The target is a single-stranded DNA-binding protein from Treponema parvum, possibly just one domain of it.

Target sequence: MNKLNSTILEGNAVKKPELKLSPKGTSICVLPLAVDRYYKNASGGYDTEVSYFDVESYGKLAEFCAGAAEKGRGVRVVGRLKQNRWKTPEGENRSKIIVIAEHIEMKPLKKTDEISKNTENNSEVKEANEADSEIMQLKEAGEVTQPVF

Its site comprises a strand running into a loop, together with a neighbouring helix. The binder is an antibody Fv, numbered sequentially along each chain.

Starting design: VH: EVQLQESGPSLVKPSQTLSLTCSVTGDSITSDSWSWIRKFPGNKLEYMGYIFKSGITFYHPSLKSRISITRDTSKNQHYLQLSSVTTEDTATYYCANLRGEYWGEGTLVTVSA VL: DIVLTQSPATLSVTPGDSVSLSCRASQSVKNQLHWYQQKSHESPRLLIKYANKLESGIPSRFSGSGSGTDFTLSINSVETEDFGMYFCQQVLYVPLTFGGGTKLEIK

Structure prediction before any mutation:
């Protein structure tokens, strides 16, 4: 029986992902994912930490990912961690942790599309965007109660 | 023995849509991935796009706004549509499986007023 | 996109000569490179898969070598039926790409 190995990540595509083909014709997608974390620094200001993960997918999922993702696209990934190990030509041992995707979700497009459907008001669009930004900052600082996920 | 055959018009006017059919015999089109390739005067080959076993398509970026590849599994055929053609689209068009093991005979399509 | 550069563009030889055709990739494609022959008025014919694997039904005078970025198709003792175009194709990165071709012609 497999041990528990499950990872959920949400971030943005660093670039349009590569689609590769194995010798047997299996599709392989490599999606570099940037995962930001905002936090309050020792000086009272706010900083960002960015972690980068290579997300690999195979088969139909790979074809979907490569077709749907583009630079900057918001993405949610559910998968497992895998350690790749190899030796360099000089004989050195190397390893890397990657994410093997089991599910990939493309996040909705920008709010401006939704706003144009409801109302035409530059003030409402500006205020909504600023409110979302302010809520995100307070959420990172821990000053705004939010659902735990 | 897998066999492919292209069919469609040999002459298309500028600004119209080029439509070609690839008929496959000897295997189900859902058992492989299929591509359209064209050869320009001067012997340059260009992969235009693919339809994977899954039905997901991939198009060469230079053609993305003008190309559509579809299939009909009941007829065992896949199709190329290339819109807004110009004389620069004059070429011999081939269908093939993605790995290049099987090719159709090719069909010359001339774009001319 | 991966660019494949074939050289020479044209190679004029006499039947019986042995020849080598070059294909260079703009970045490594590992061993995922194919070679095709195309004679006048025919469709391309797969000769070599994955750099060095001879396709079924292809004469043994054809062989392929190389890996990474530099690849060679060799024809030992060219026969009159071998004249035509030769293309390399990389099959690792989508979109798949072809080289510009080498024309093998009778001297």
């Amino acid at each position: 029986m497999n041990k528990l190995n499950s990872t959920i990540l949400e971030g943005n595509a660093v670039k349009k992902p590569e689609l590769k083909l194995s010798p047997k014709g299996t599709s392989i997608c490599v999606l570099p994912l940037a995962v930001d974390r905002y936090y309050k620094n020792a000086s009272g200001g706010y900083d960002t930490e960015v972690s980068y993960f290579d997300v690999e997918s195979y088969g139909k999922l790979a074809e979907f990912c490569a077709g749907a993702a583009e630079k900057g696209r918001g993405v949610r990934v559910v998968g497992r961690l895998k350690q790749n190990r190899w030796k360099t030509p000089e004989g050195e041992n190397r390893s890397k942790i990657i994410v093997i995707a089991e599910h990939i979700e493309m996040k909705p497009l920008k709010k401006t599309d939704e706003i144009s459907k409801n109302t035409e008001n530059n003030s409402e669009v500006k205020e909504a965007n600023e409110a979302d930004s302010e809520i995100m900052q307070l959420k990172e600082a821990g000053e705004v109660t939010q659902p735990v996920f | 023995e897998v066999q492919l055959q292209e069919s469609g018009p040999s002459l298309v006017k500028p600004s119209q849509t080029l439509s070609l059919t690839c008929s496959v015999t000897g295997d189900s089109i859902t058992s492989d991935s299929w591509s359209w390739i064209r050869k320009f005067p001067g012997n340059k080959l260009e992969y235009m796009g693919y339809i994977f076993k899954s039905g997901i398509t991939f198009y060469h970026p230079s053609l993305k706004s003008r190309i559509s590849i579809t299939r009909d599994t009941s007829k065992n055929q896949h199709y190329l549509q290339l819109s807004s053609v110009t004389t620069e689209d004059t070429a011999t068009y081939y269908c093939a499986n993605l790995r290049g093991e099987y090719w159709g005979e090719g069909t010359l399509v001339t774009v001319s007023a | 996109d991966i660019v494949l550069t074939q050289s020479p563009a044209t190679l004029s030889v006499t039947p019986g000569d042995s020849v080598s055709l070059s294909c260079r990739a703009s970045q490594s494609v590992k061993n995922q490179l194919h070679w095709y022959q195309q004679k006048s008025h025919e469709s391309p014919r797969l000769l070599i898969k994955y750099a060095n694997k001879l396709e079924s039904g292809i004469p043994s005078r054809f062989s392929g070598s190389g890996s990474g970025t530099d690849f060679t198709l060799s024809i030992n003792s060219v026969e009159t039926e071998d004249f035509g175009m030769y293309f390399c194709q990389q099959v690792l990165y989508v979109p798949l790409t072809f080289g510009g071709g080498t024309k093998l012609e009778i001297k």

The light chain meets the target's strand and loop from Leu19 to Pro23, while heavy-chain CDR-H2 meets Leu19 and the helix residues Lys60, Glu63 and Phe64. All structures are computed, and every binding outcome is a prediction drawn from a modelled interface. Each mutant is compared with the parent, the best design so far.

## Mutant 1

Heavy-chain Ile56→Arg with light-chain Tyr50→Ile and Val94→Tyr sharply weakens predicted affinity. In the parent, Ile56 rests on the target's Glu63 and Phe64, Tyr50 hydrogen-bonds to the Pro23 backbone, and Val94 sits against Leu19 and Leu21. All three contacts are altered at once, and no reliable complex emerges.

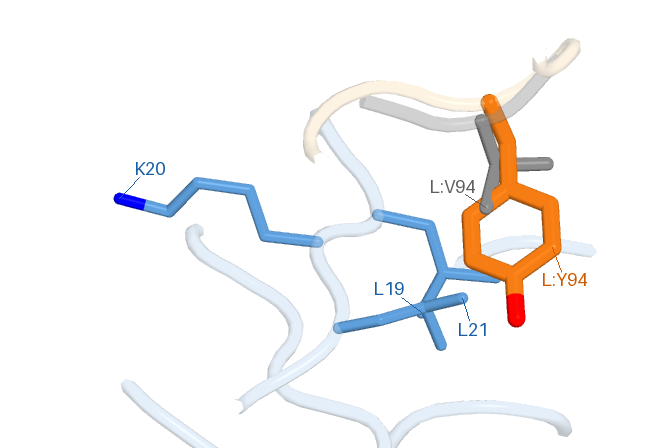
Light-chain Val94→Tyr beside target Leu19, Lys20 and Leu21, with the old side chain gray, the new one orange and target residues blue. Here and below, any dashes link polar atoms that lie close in one sampled model; the description keeps to bonds found in a majority of the models.

## Mutant 2

Given light-chain Tyr93→Arg and Val94→Pro, predicted binding drops steeply. The model finds no convincing placement. Arginine may be repelled by the target's Lys20, where Tyr93 lies, and proline lacks an amide hydrogen, which could disrupt the backbone bond from position 94 to Leu19.

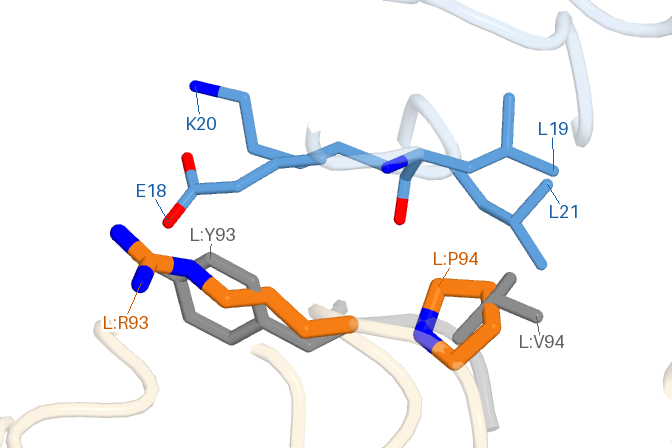
Light-chain Tyr93→Arg and Val94→Pro near target Glu18 through Leu21.

## Mutant 3

Heavy-chain Ile56→Tyr with light-chain Gln32→His and Leu92→Asp seems to hurt binding in the model. Tyr56 adds contact with the target's Lys60, and His32 preserves the hydrogen bond to the Leu21 backbone. Asp92 keeps its backbone bond to Leu21 but no longer leans on Lys20, suggesting that an opposite charge may not compensate for lost packing.

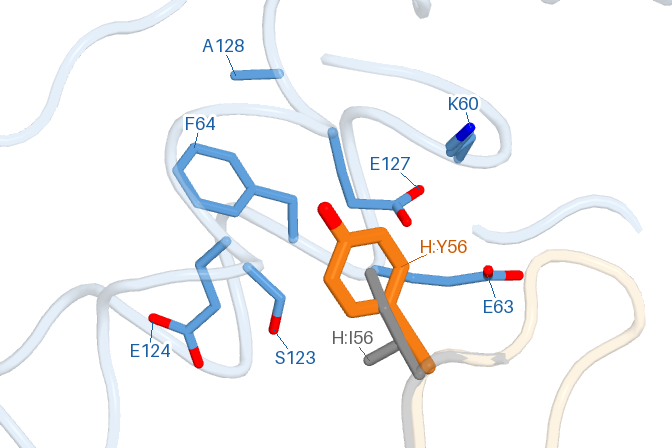
Heavy-chain Ile56→Tyr with target residues including Lys60, Glu63 and Phe64.

## Mutant 4

Heavy-chain Arg99→Lys with light-chain Gln32→Tyr appears highly detrimental to predicted binding. Lys99, replacing a residue with no stable contact, only grazes the target. Tyr32 lies against the target's Lys20, giving up glutamine's bond to Leu21. The binder shifts, and light-chain Tyr50 and Leu92 lose their hydrogen bonds too, perhaps because the ring does not fit glutamine's place.

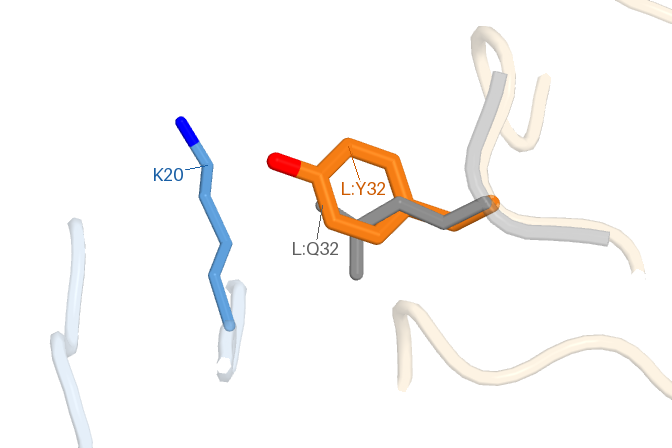
Light-chain Gln32→Tyr beside target Lys20.

## Mutant 5

What happens with light-chain Leu92→Gly and Leu96→Met is that predicted binding goes down. Gly92 has no side chain to rest on the target's Lys20, and its backbone bond moves from Leu21 to Leu19. Met96 loses a faint contact with Leu21, and light-chain Gln32 loses its bond there. Glycine's flexibility may loosen CDR-L3.

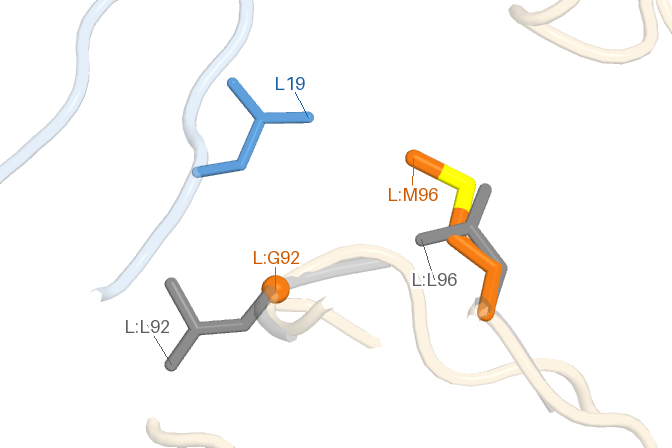
Light-chain Leu92→Gly and Leu96→Met with target Leu19.

## Mutant 6

With heavy-chain Ile56→Tyr and Arg99→Thr plus light-chain Gln32→Trp, predicted binding weakens greatly. The complex is too uncertain to interpret. Tyr56 is accommodated in mutant 3, so suspicion falls on the other changes, including a bulky indole where Gln32 bonds to the target's Leu21.

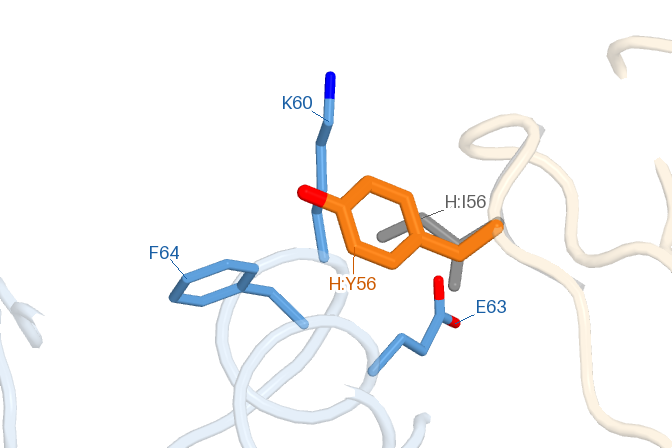
Heavy-chain Ile56→Tyr near target Lys60, Glu63 and Phe64.

## Mutant 7

Heavy-chain Phe52→Tyr and Ile56→Gly with light-chain Tyr50→Trp severely weakens predicted affinity. The binder moves, and Tyr52 leaves the target's Leu19 and Glu63 to hydrogen-bond with Ser27. Gly56 surrenders the packing on Glu63 and Phe64, while Trp50 touches Pro23 without bonding to it. Heavy-chain Ser54 and light-chain Gln32 also lose their hydrogen bonds, so the new contacts come at considerable cost.

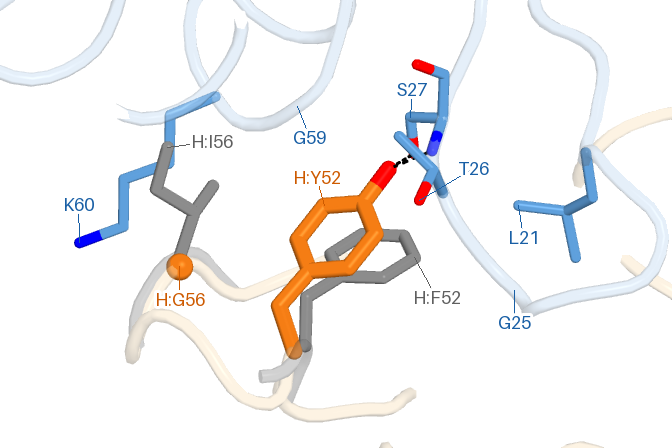
Heavy-chain Phe52→Tyr and Ile56→Gly with target residues including Gly25, Ser27 and Lys60.

## Mutant 8

Given heavy-chain Arg99→Lys and light-chain Gln32→Glu and Leu96→Lys, predicted binding falls far. No dependable pose results. Glutamate lacks the side-chain donor with which Gln32 may engage the target's Leu21 backbone, and Lys96 would bring a charge near that hydrophobic residue.

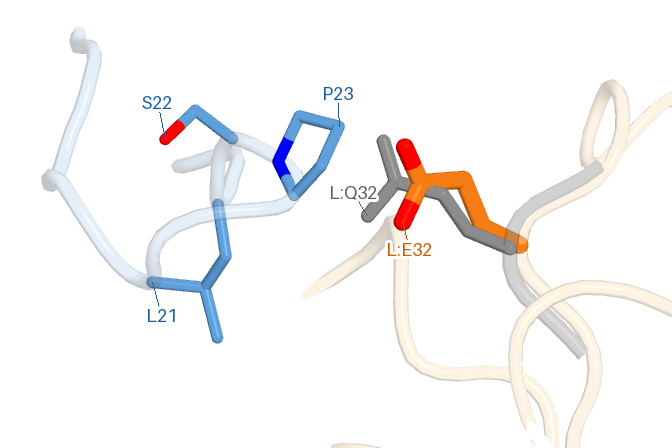
Light-chain Gln32→Glu beside target Leu21, Ser22 and Pro23.

## Mutant 9

Heavy-chain Leu98→Trp with Arg99→Gly seems to hurt binding badly in the model, which cannot settle on a complex. In the parent, Leu98 merely brushes the target's Leu21 and Arg99 has no lasting partner, so lost contacts do not explain this. The short CDR-H3 may be crowded or reshaped.

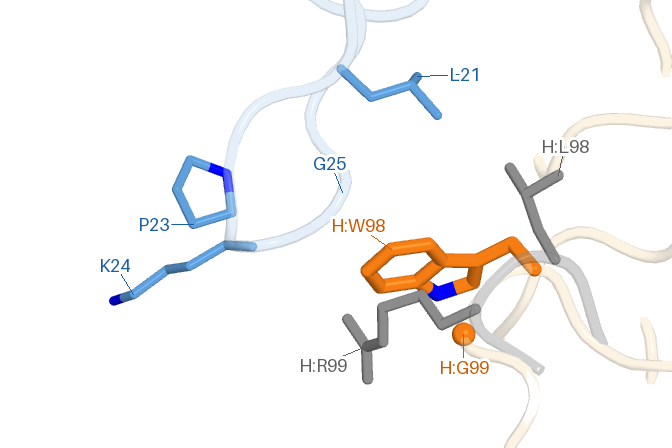
Heavy-chain Leu98→Trp and Arg99→Gly near target Leu21, Pro23, Lys24 and Gly25.

## Mutant 10

Heavy-chain Phe58→Leu with light-chain Leu92→Tyr appears beneficial to predicted binding. Where Phe58 only skims the target's Leu19, Leu58 settles against Ala66 in the helix. Tyr92 retains both the backbone bond to Leu21 and the packing on Lys20, whose aliphatic stem suits a flat ring. Either change could account for the gain, and both pass into the new parent.

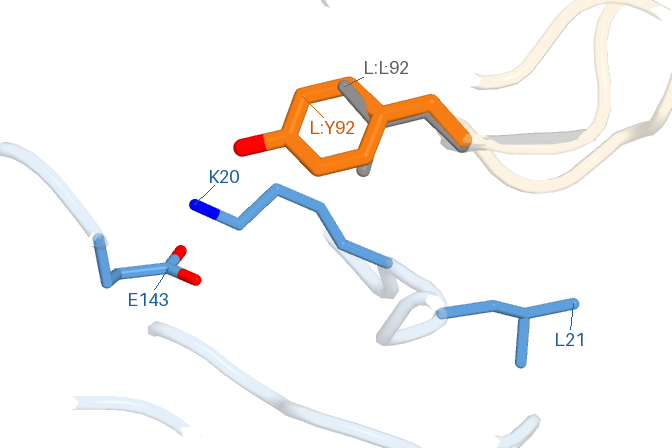
Light-chain Leu92→Tyr with target Lys20, Leu21 and Glu143.

## Mutant 11

What happens with heavy-chain Phe52→Trp and Leu58→Asn plus light-chain Tyr93→Arg is that predicted binding plunges. No trustworthy pose remains. The changes enlarge the ring against the target's Leu19 and Glu63, put a polar group by Ala66, and replace a tyrosine that now spans Glu18 and Lys20.

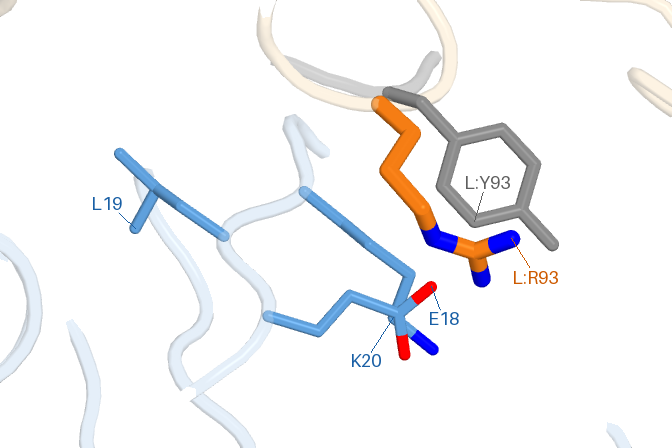
Light-chain Tyr93→Arg near target Glu18, Leu19 and Lys20.

## Mutant 12

With heavy-chain Ile56→Gln and light-chain Tyr92→Trp and Val94→Met, predicted binding weakens drastically. The binder's placement becomes uncertain. Glutamine is a more polar partner for the target's Phe64, and larger side chains at 92 and 94 may obstruct the backbone pairing with Leu21 and Leu19.

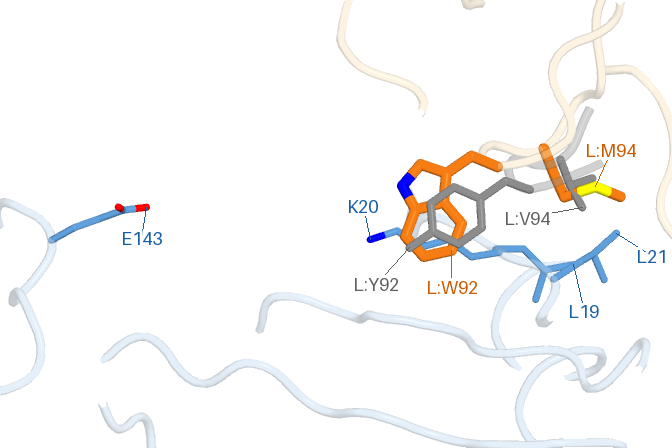
Light-chain Tyr92→Trp and Val94→Met with target Leu19, Lys20, Leu21 and Glu143.

## Mutant 13

Heavy-chain Ile56→Thr with light-chain Val91→Ile and Tyr93→Ser greatly weakens predicted affinity. Thr56 keeps the target's Glu63 but loses Phe64, Ser93 scarcely reaches Glu18 and Lys20, and Ile91, like valine, only brushes Leu21. The pose shifts and heavy-chain Leu58 leaves Ala66. The two smaller side chains probably offer too little surface.

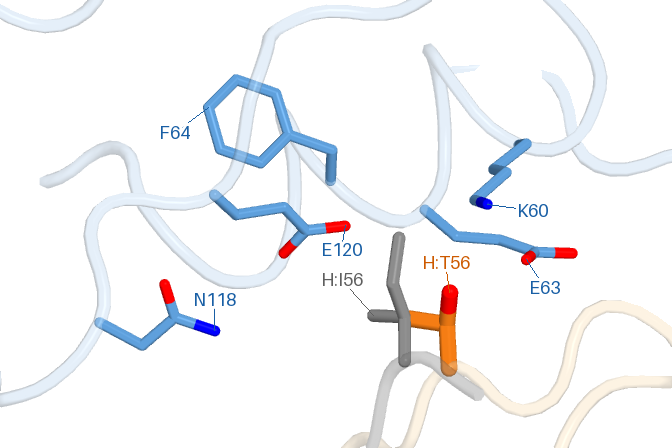
Heavy-chain Ile56→Thr with target residues including Lys60, Glu63 and Phe64.

## Mutant 14

Given light-chain Tyr50→Phe, Val91→Gly and Leu96→Val, predicted binding rises. Phe50 stays on the target's Pro23 but loses the hydrogen bond, and positions 91 and 96 remain in marginal contact with Leu21. These local contacts do not explain the gain. Elsewhere, heavy-chain Arg99 reaches Lys24 and light-chain Tyr92 bonds to Glu143, while heavy-chain Leu58 leaves Ala66. Smaller side chains may let the interface resettle. All three changes are carried forward.

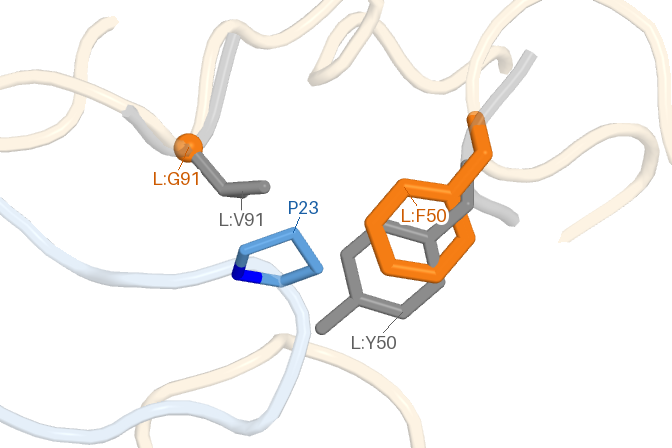
Light-chain Tyr50→Phe and Val91→Gly with target Pro23.

## Mutant 15

Heavy-chain Thr57→Ala with light-chain Phe50→Tyr and Gly91→Trp seems to help binding in the model. Position 57 has no consistent target contact before or after. Tyr50 restores the hydrogen bond to the target's Pro23 backbone, and Trp91 lies across Leu21 and Pro23, nonpolar surfaces well suited to an indole. Both plausibly contribute, though neither is tested alone. This mutant becomes the parent.

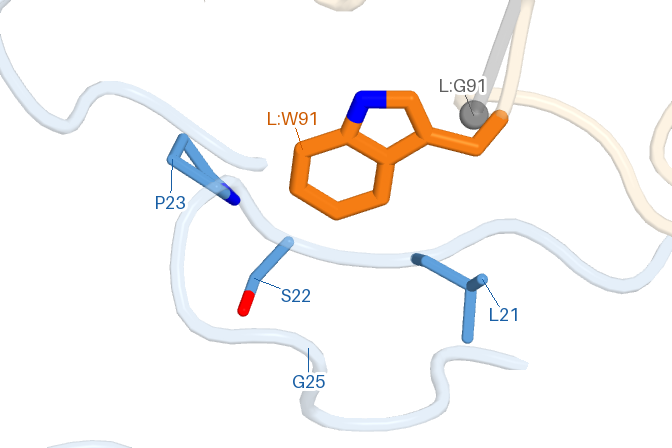
Light-chain Gly91→Trp with target Leu21, Ser22, Pro23 and Gly25.

## Mutant 16

Heavy-chain Phe52→Tyr with light-chain Tyr93→Asn and Val94→Phe appears strongly detrimental to predicted binding. The model yields no credible arrangement. Tyr52 adds a hydroxyl to the ring against the target's Glu63, Asn93 offers less surface to Glu18 and Lys20, and Phe94 may crowd Leu19 and Leu21.

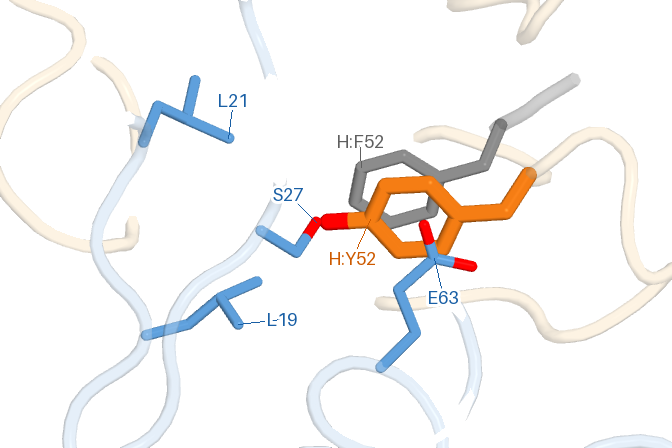
Heavy-chain Phe52→Tyr with target Leu19, Leu21, Ser27 and Glu63.

## Mutant 17

What happens with heavy-chain Phe52→Ile and Leu58→Lys plus light-chain Tyr93→Lys is that predicted binding goes far down. The pose is unresolved. The changes remove rings from the target's Glu63, Glu18 and Lys20, and put a charge by Ala66, where the parent's Leu58 again rests.

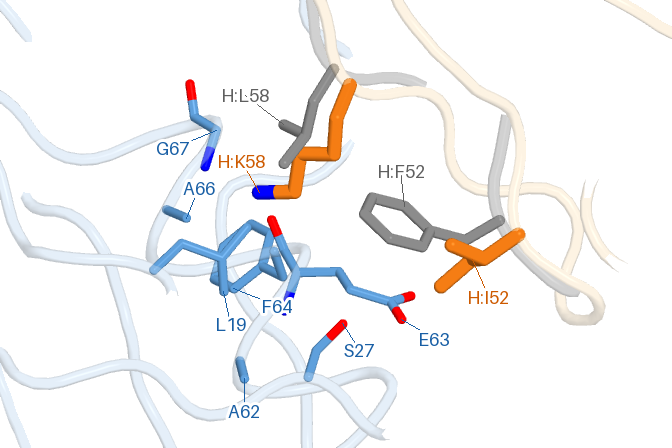
Heavy-chain Phe52→Ile and Leu58→Lys near target residues including Leu19, Glu63 and Ala66.

## What the predictions favor

The best design is mutant 15, predicted to bind far better than the start, with a confidently modelled interface. It carries heavy-chain Thr57→Ala and Phe58→Leu and light-chain Val91→Trp, Leu92→Tyr and Leu96→Val.

Final design: VH: EVQLQESGPSLVKPSQTLSLTCSVTGDSITSDSWSWIRKFPGNKLEYMGYIFKSGIALYHPSLKSRISITRDTSKNQHYLQLSSVTTEDTATYYCANLRGEYWGEGTLVTVSA VL: DIVLTQSPATLSVTPGDSVSLSCRASQSVKNQLHWYQQKSHESPRLLIKYANKLESGIPSRFSGSGSGTDFTLSINSVETEDFGMYFCQQWYYVPVTFGGGTKLEIK

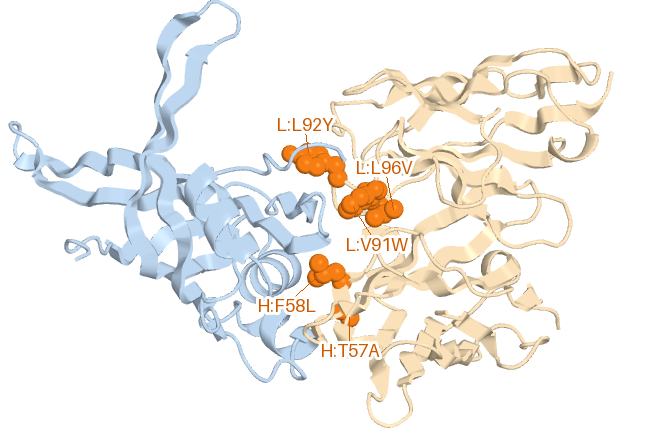
The final complex, with the target pale blue, the binder pale orange and side chains differing from the start as orange spheres.

Along the target's strand, the predictions favor backbone pairing of light-chain positions 92 and 94 with Leu21 and Leu19. Around it they favor tyrosines at 92 and 93 covering Lys20, a compact valine at 94, and tryptophan at 91 across Leu21 and Pro23. Light-chain Gln32 and Tyr50 bond to the target's backbone, although phenylalanine is tolerated at 50. From the heavy chain, Leu98 rests on Leu21 and Arg99 bonds to the Pro23 backbone.

On the target's helix, the favored heavy-chain residues are mostly nonpolar: Phe52 against Glu63, Ile56 across Lys60, Glu63 and Phe64, and Leu58 on Ala66. Ser54 adds a hydrogen bond to Glu63.

The predictions disfavor bulky rings at light-chain 32, larger residues or proline at 94, basic or small polar residues at 93, and aspartate, glycine or tryptophan at 92. They also disfavor replacing heavy-chain Phe52, Ile56 or Arg99, or making position 58 polar. Every mutant combines changes, so each single-position preference remains an inference.